# Fitting a Minibinder to a Halogranum Glutathione S-Transferase Domain

How do you hold on to a surface that water already serves well? Our site, on the N-terminal domain of a glutathione S-transferase from Halogranum, mixes positive and negative charges with a histidine, serines and a little greasy surface. A binder must replace the water it displaces, with charges and hydrogen bonds that fit the local geometry.

Here is the target: MSDDEPTITLYRLQACPYCERVVRKLQECDVDYRSRFVEPMHSDRNVVKRISGKRSVPAIEDHSTGVTMSESANIVDYLEKTYGGAA

And here is our starting lead, a 90-residue minibinder: GPSKREILEDFKDDLKEMIEDVEKGEVPPLMFIKDFKHLMEKFKKIFPEKYKKVGDEDIKKKKFKSREEEFKAYFKKLKKLYKLLKKELQ

Backbone model:
């Protein structure tokens, strides 16, 4: 049992505005998360492709629900629907 | 490991994603050029004969009057390559 695993892994780049949009939503919803910074060159991001089907970031892996997805707007909507009642 | 066809489909998908990211305004022009050149080096290693026909050798040697003209030329090349791979994989 992995008690130290975060609820969500966020795959991201540094200084990425769409990634920071997702971070803000994770914080608003008080979700336990870990950022994983990925390869700078798009075509090298094999782990992101495997998780979400695309090499673009941001992408998430929700370890509690089994959901994976990409696109910041989709992720923000998902987080609000899934965790937004905490407010 | 993945088959040659699976690898080629992955290249096609990467090209599509890069087009979409550029059109959304999410990628600075200089970063796009670096990403595309990096992808072309990977493509060349796996598909050297196909690279000779459709790769970026012709454009890498050109001198451009501006960064805007360079970006336009590379983006046009990327879109053309995507179209060719899409047709081949149909």

Every structure and binding outcome you will meet is predicted, and none is measured. Each candidate is built from the current lead and compared with it.

## 1. E17P

We begin in the binder's first helix. Glu17 hydrogen-bonds to target His42 and the backbone of Arg55, and rests against His42 and Lys54. We swap it for proline, and the predicted outcome for binding is a steep decline.

No reliable complex emerges. Proline cannot make those side-chain bonds and tends to disrupt helices, so either could be responsible.

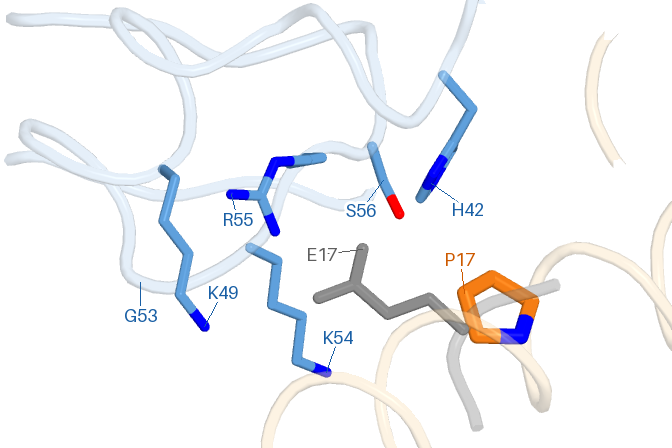
E17P near target His42, Lys54 and Arg55, with the old side chain gray, the new one orange and target residues blue. Dashes in these pictures mark polar contacts in a single prediction; the text counts only contacts that most of the models share.

## 2. L39I

In the second helix, binder Leu39 lies against target Ser43. The L39I variant is predicted to bind far less strongly.

Its placement becomes uncertain. Isoleucine weighs the same as leucine but branches closer to the backbone, which may disturb the helix or its fit against the target.

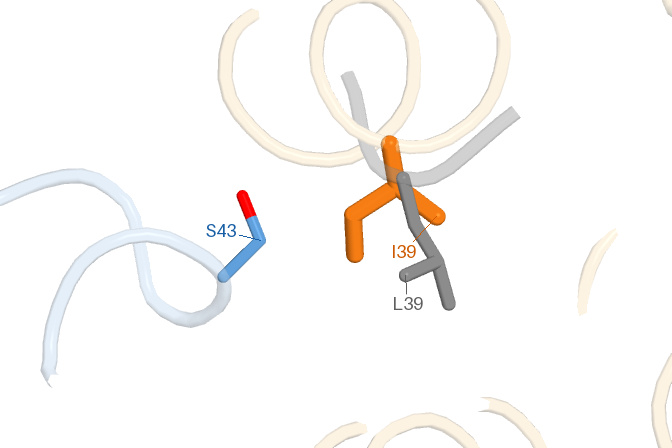
L39I beside target Ser43.

## 3. E17W

Back at binder Glu17, beside target His42, Lys54 and Arg55, we try tryptophan. With E17W present, modelled binding appears greatly diminished.

There is no dependable pose to inspect. A large ring system is presumably a poor substitute for a carboxylate that accepts hydrogen bonds.

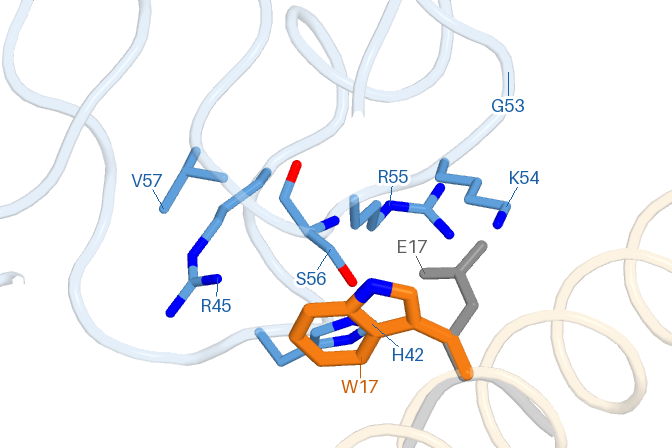
E17W overlaid on the lead's pose, near target His42, Lys54 and Arg55.

## 4. G1S

Next, the binder's first residue, a glycine with no steady target contact, becomes serine. The predicted outcome is essentially no change.

Serine finds no lasting partner either, as you might expect at a loose chain end. We keep glycine.

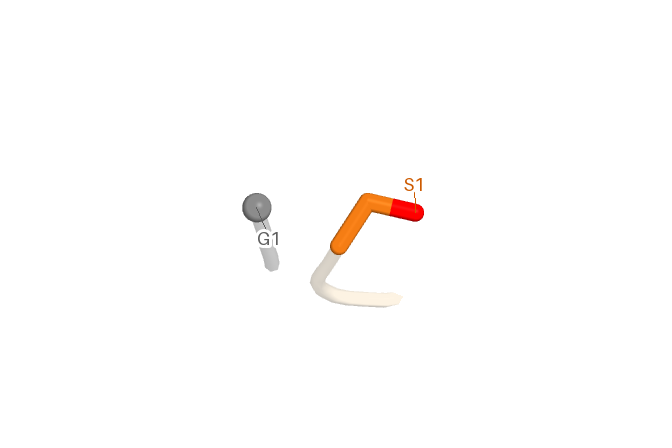
G1S, with no target residue close enough to draw.

## 5. E17Q

Now binder Glu17, which bonds to target His42 and the Arg55 backbone, becomes glutamine. This variant is expected to bind much more weakly.

The prediction cannot place it with confidence. Glutamine keeps nearly the same shape but replaces the charged carboxylate with a neutral amide, which suggests that shape alone is insufficient here.

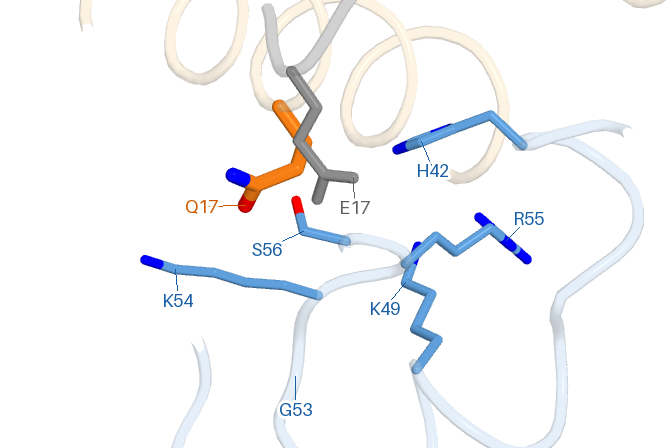
E17Q near target His42, Lys54 and Arg55.

## 6. H38K

Binder His38, in the second helix, nestles against target Met41 and Asp44 and hydrogen-bonds to Asp44. With lysine in its place, predicted binding appears sharply reduced.

No convincing arrangement remains. A positive charge beside an aspartate sounds attractive, but a flexible chain may be unable to pack and bond as the compact ring does.

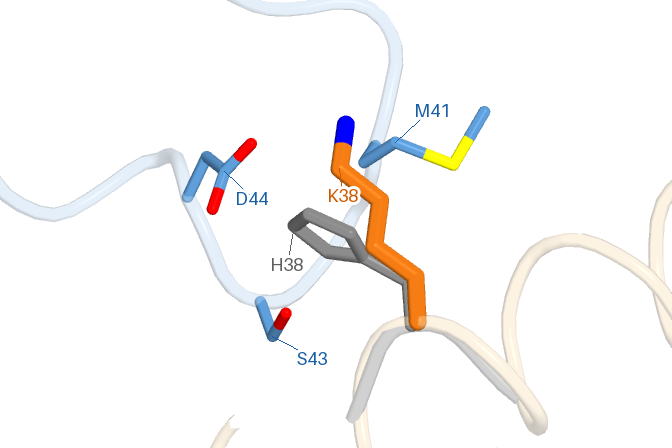
H38K overlaid on the lead's pose, near target Met41, Ser43 and Asp44.

## 7. D35I

A turn earlier in that helix, binder Asp35 hydrogen-bonds to the backbone of target His42. We swap in isoleucine, and the computed outcome is a large decline.

The complex is no longer well defined. Isoleucine's side chain cannot hydrogen-bond, so it may leave a target backbone group covered and unpartnered.

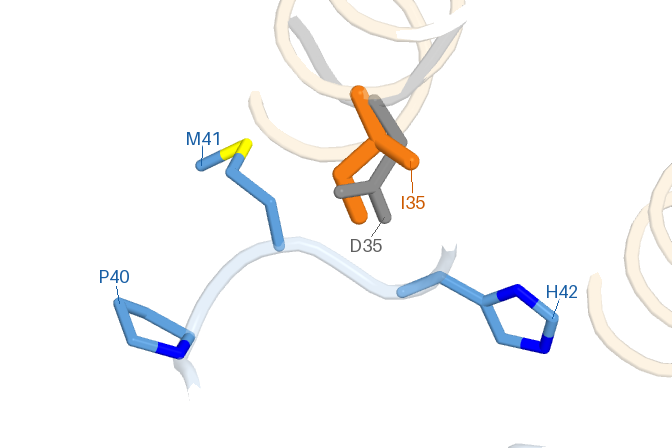
D35I overlaid on the lead's pose, near target Pro40, Met41 and His42.

## 8. D35P

Stay with binder Asp35 and its bond to the target's His42 backbone, and try proline. Going by the prediction, D35P probably binds far less strongly.

Again we get no trustworthy pose. Proline may strain the helix, but it also shares isoleucine's lack of a polar side chain, the simpler explanation for both results.

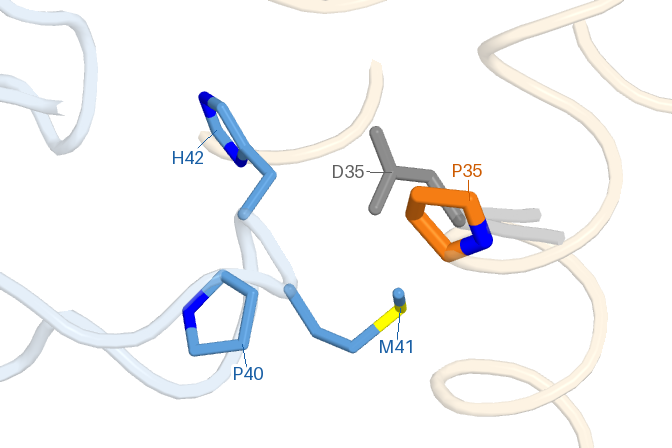
D35P overlaid on the lead's pose, near target Pro40, Met41 and His42.

## 9. E17M

Binder Glu17 both bonds and packs around target His42 and Lys54. When methionine takes over, modelled binding appears severely diminished.

This candidate finds no settled position. Methionine has reach and flexibility, so the missing ingredient is plausibly the carboxylate, as with the other replacements here.

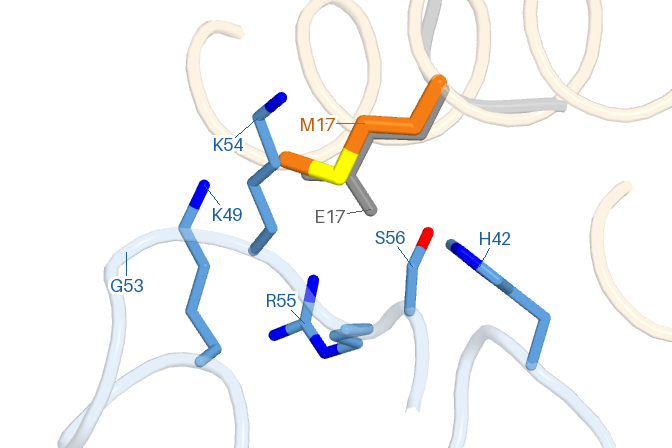
E17M overlaid on the lead's pose, near target His42, Lys54 and Arg55.

## 10. H38R

We return to binder His38, against target Met41 and Asp44, and substitute arginine. The predicted outcome is a major drop in binding.

The docking is unreliable. Arginine, like lysine, is long and positive, and the two results suggest that histidine's fit matters more than offering Asp44 an opposite charge.

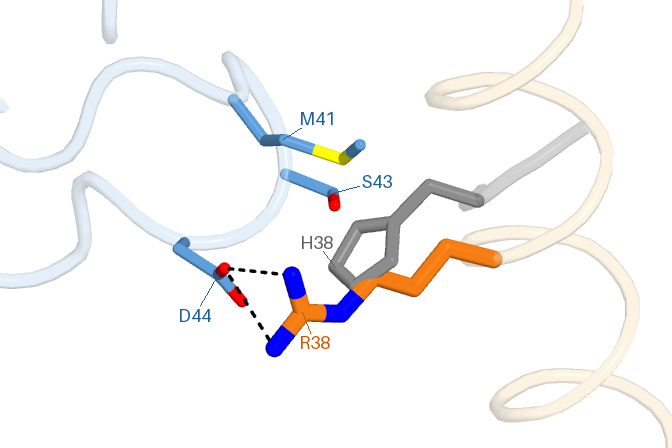
H38R near target Met41, Ser43 and Asp44.

## 11. K34M

Binder Lys34, also in the second helix, only grazes target Met41. The K34M variant is predicted to bind more strongly.

Met34 now packs against Met41. Removing the charged tip probably lets the two nonpolar side chains settle together and shed water. This candidate becomes the current lead.

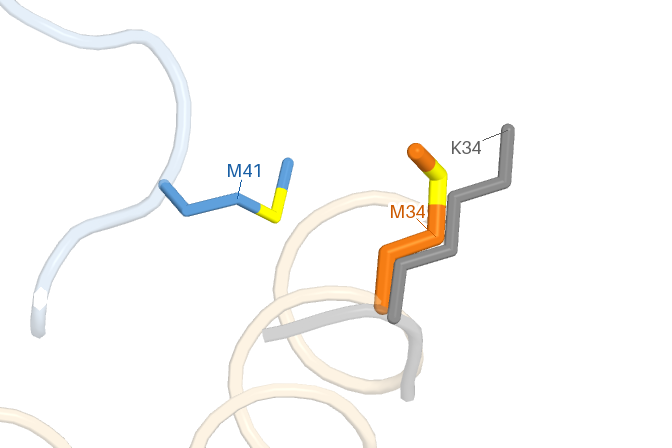
K34M beside target Met41.

## 12. E20H

In this lead, Glu20 of the first helix forms a salt bridge with target Lys54. In the presence of E20H, predicted binding appears about the same.

Histidine gives up that bridge and hydrogen-bonds to target Glu71 instead. The exchange may be even, or neither contact may matter much. We keep Glu20.

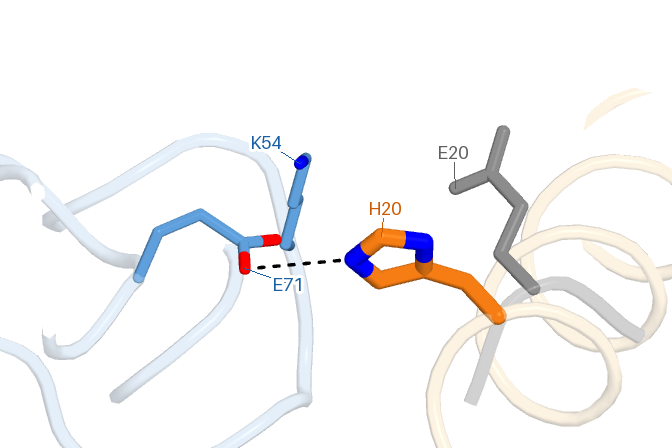
E20H with target Lys54 and Glu71.

## 13. E17Q

With Met34 in place, binder Glu17 still bonds to target His42 and the Arg55 backbone, and lies against Lys54. We swap it for glutamine, and the predicted outcome is a steep decline.

No credible pose appears. The added methionine packing apparently cannot make up for losing the carboxylate.

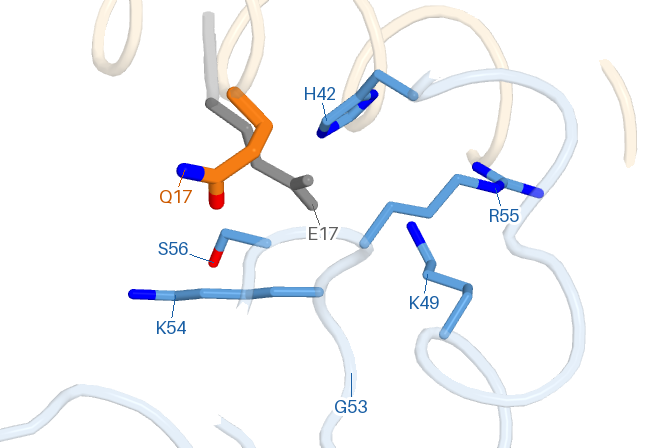
E17Q in the Met34 lead, near target His42, Lys54 and Arg55.

## 14. D14H

Binder Asp14, in the first helix, leans on target Arg55 and forms a salt bridge with it. The D14H variant is expected to bind much less strongly.

Its position on the target is unresolved. Histidine is bulkier and usually neutral, so it probably sacrifices both the fit and the charge pairing.

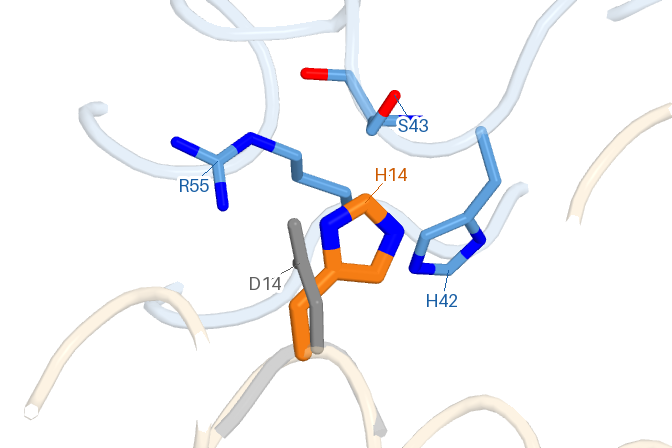
D14H overlaid on the lead's pose, near target His42, Ser43 and Arg55.

## 15. L78S

Now we move to the binder's fifth helix, where Leu78 has no steady contact with the target. With serine there, predicted binding appears enhanced.

Ser78 has no steady contact either, and elsewhere the salt bridge from binder Glu20 to target Lys54 disappears. The contacts do not explain the gain, though a shift in helix packing is conceivable. This candidate, carrying K34M/L78S, becomes the current lead.

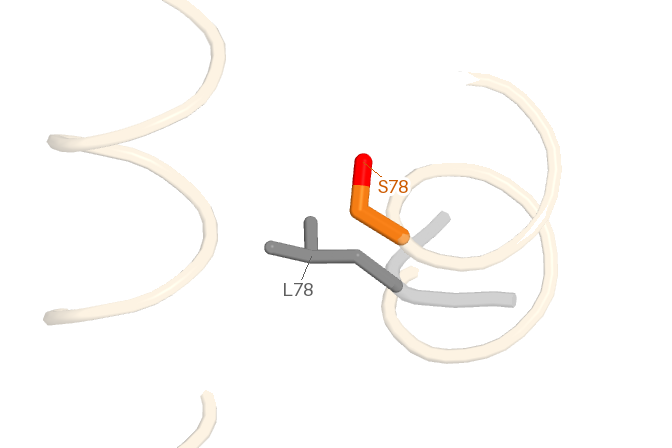
L78S, with no target residue close enough to draw.

## 16. D14E

In the current lead, binder Asp14 sits against target His42, Ser43 and Arg55, salt-bridging the arginine. We lengthen it to glutamate, and the computed outcome is a large decline.

Yet Glu14 keeps those contacts and adds hydrogen bonds to His42 and the Ser43 backbone, while binder Lys42 gains packing and a hydrogen bond with target Ser43. The contacts do not account for the loss. Perhaps this spot suits only a short side chain, which would fit the histidine result too.

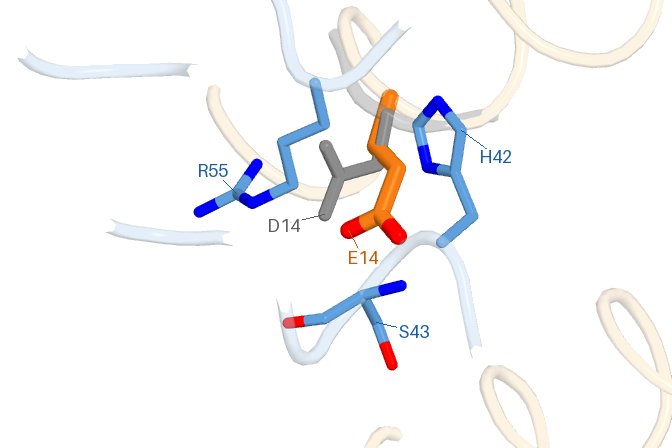
D14E near target His42, Ser43 and Arg55.

## 17. E17Q

Binder Glu17 in this lead packs against target His42 and Lys54 and bonds to His42 and the Arg55 backbone. The glutamine variant is predicted to bind less strongly, a clear loss though milder than before.

This time we have a pose to read. Gln17 keeps the packing but loses the hydrogen bonds, supporting the inference that this position needs the carboxylate's bonding.

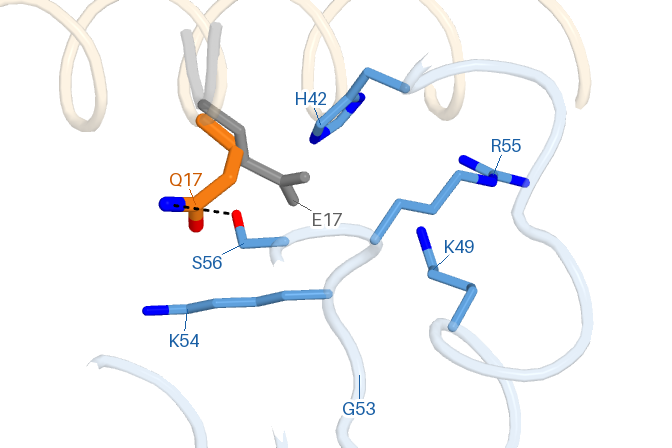
E17Q in the K34M/L78S lead, near target His42, Lys54 and Arg55.

## 18. H38K

Binder His38 still touches target Met41 and hydrogen-bonds to Asp44. With lysine swapped into this lead, modelled binding appears greatly diminished.

The complex again cannot be placed reliably. Even with Met34 nearby, a long positive side chain seems unable to stand in for the ring.

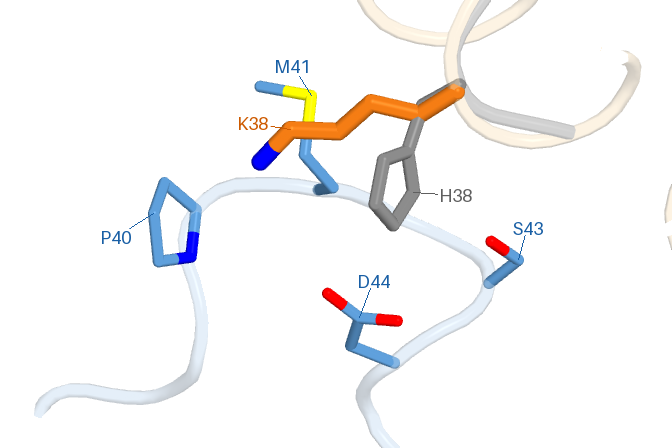
H38K overlaid on the lead's pose, near target Pro40, Met41, Ser43 and Asp44.

## What this target wants

The best design overall is K34M/L78S, predicted to bind far better than the start, with a confidently modelled interface.

Here is its sequence: GPSKREILEDFKDDLKEMIEDVEKGEVPPLMFIMDFKHLMEKFKKIFPEKYKKVGDEDIKKKKFKSREEEFKAYFKKSKKLYKLLKKELQ

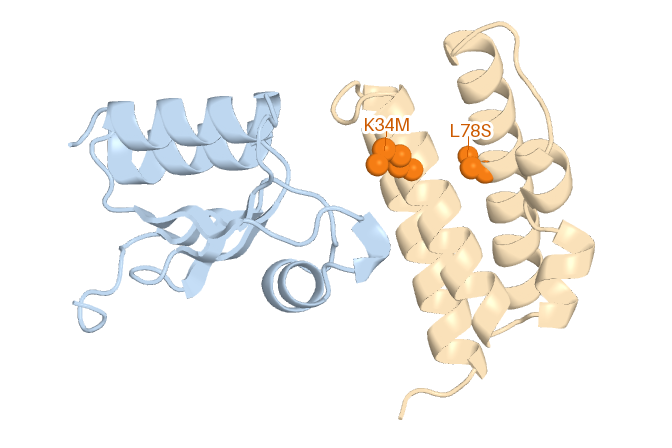
The whole final complex, with the target pale blue, the binder pale orange and the side chains changed from the start as orange spheres.

The predictions favor two helices gathered around target His42. On the first, keep a short acid at binder position 14, paired with target Arg55, and glutamate at 17, bonding to His42 and the Arg55 backbone. On the second, they favor nonpolar methionine at 34 against target Met41, aspartate at 35 for the His42 backbone, histidine at 38 against Met41 and Asp44, and leucine over isoleucine at 39.

Other modelled contacts surround these, though no swap tests them. Binder Asp10 pairs with target Lys49 and Arg55, binder Lys24 with target Glu71, and binder Lys42 with target Asp44. The binder's Met18, Asp21 and Glu26 meet the target's His42, Ser56 and Tyr18, respectively. Binder positions 1 and 20 appear tolerant of the swaps tried, and serine is favored at 78 for reasons that remain unclear.

The predictions argue against removing the acids at binder positions 14, 17 and 35, lengthening the one at 14, or putting a long positive side chain at 38. They also caution against trusting a swap because it looks conservative or adds contacts, since at this site both can lower predicted binding.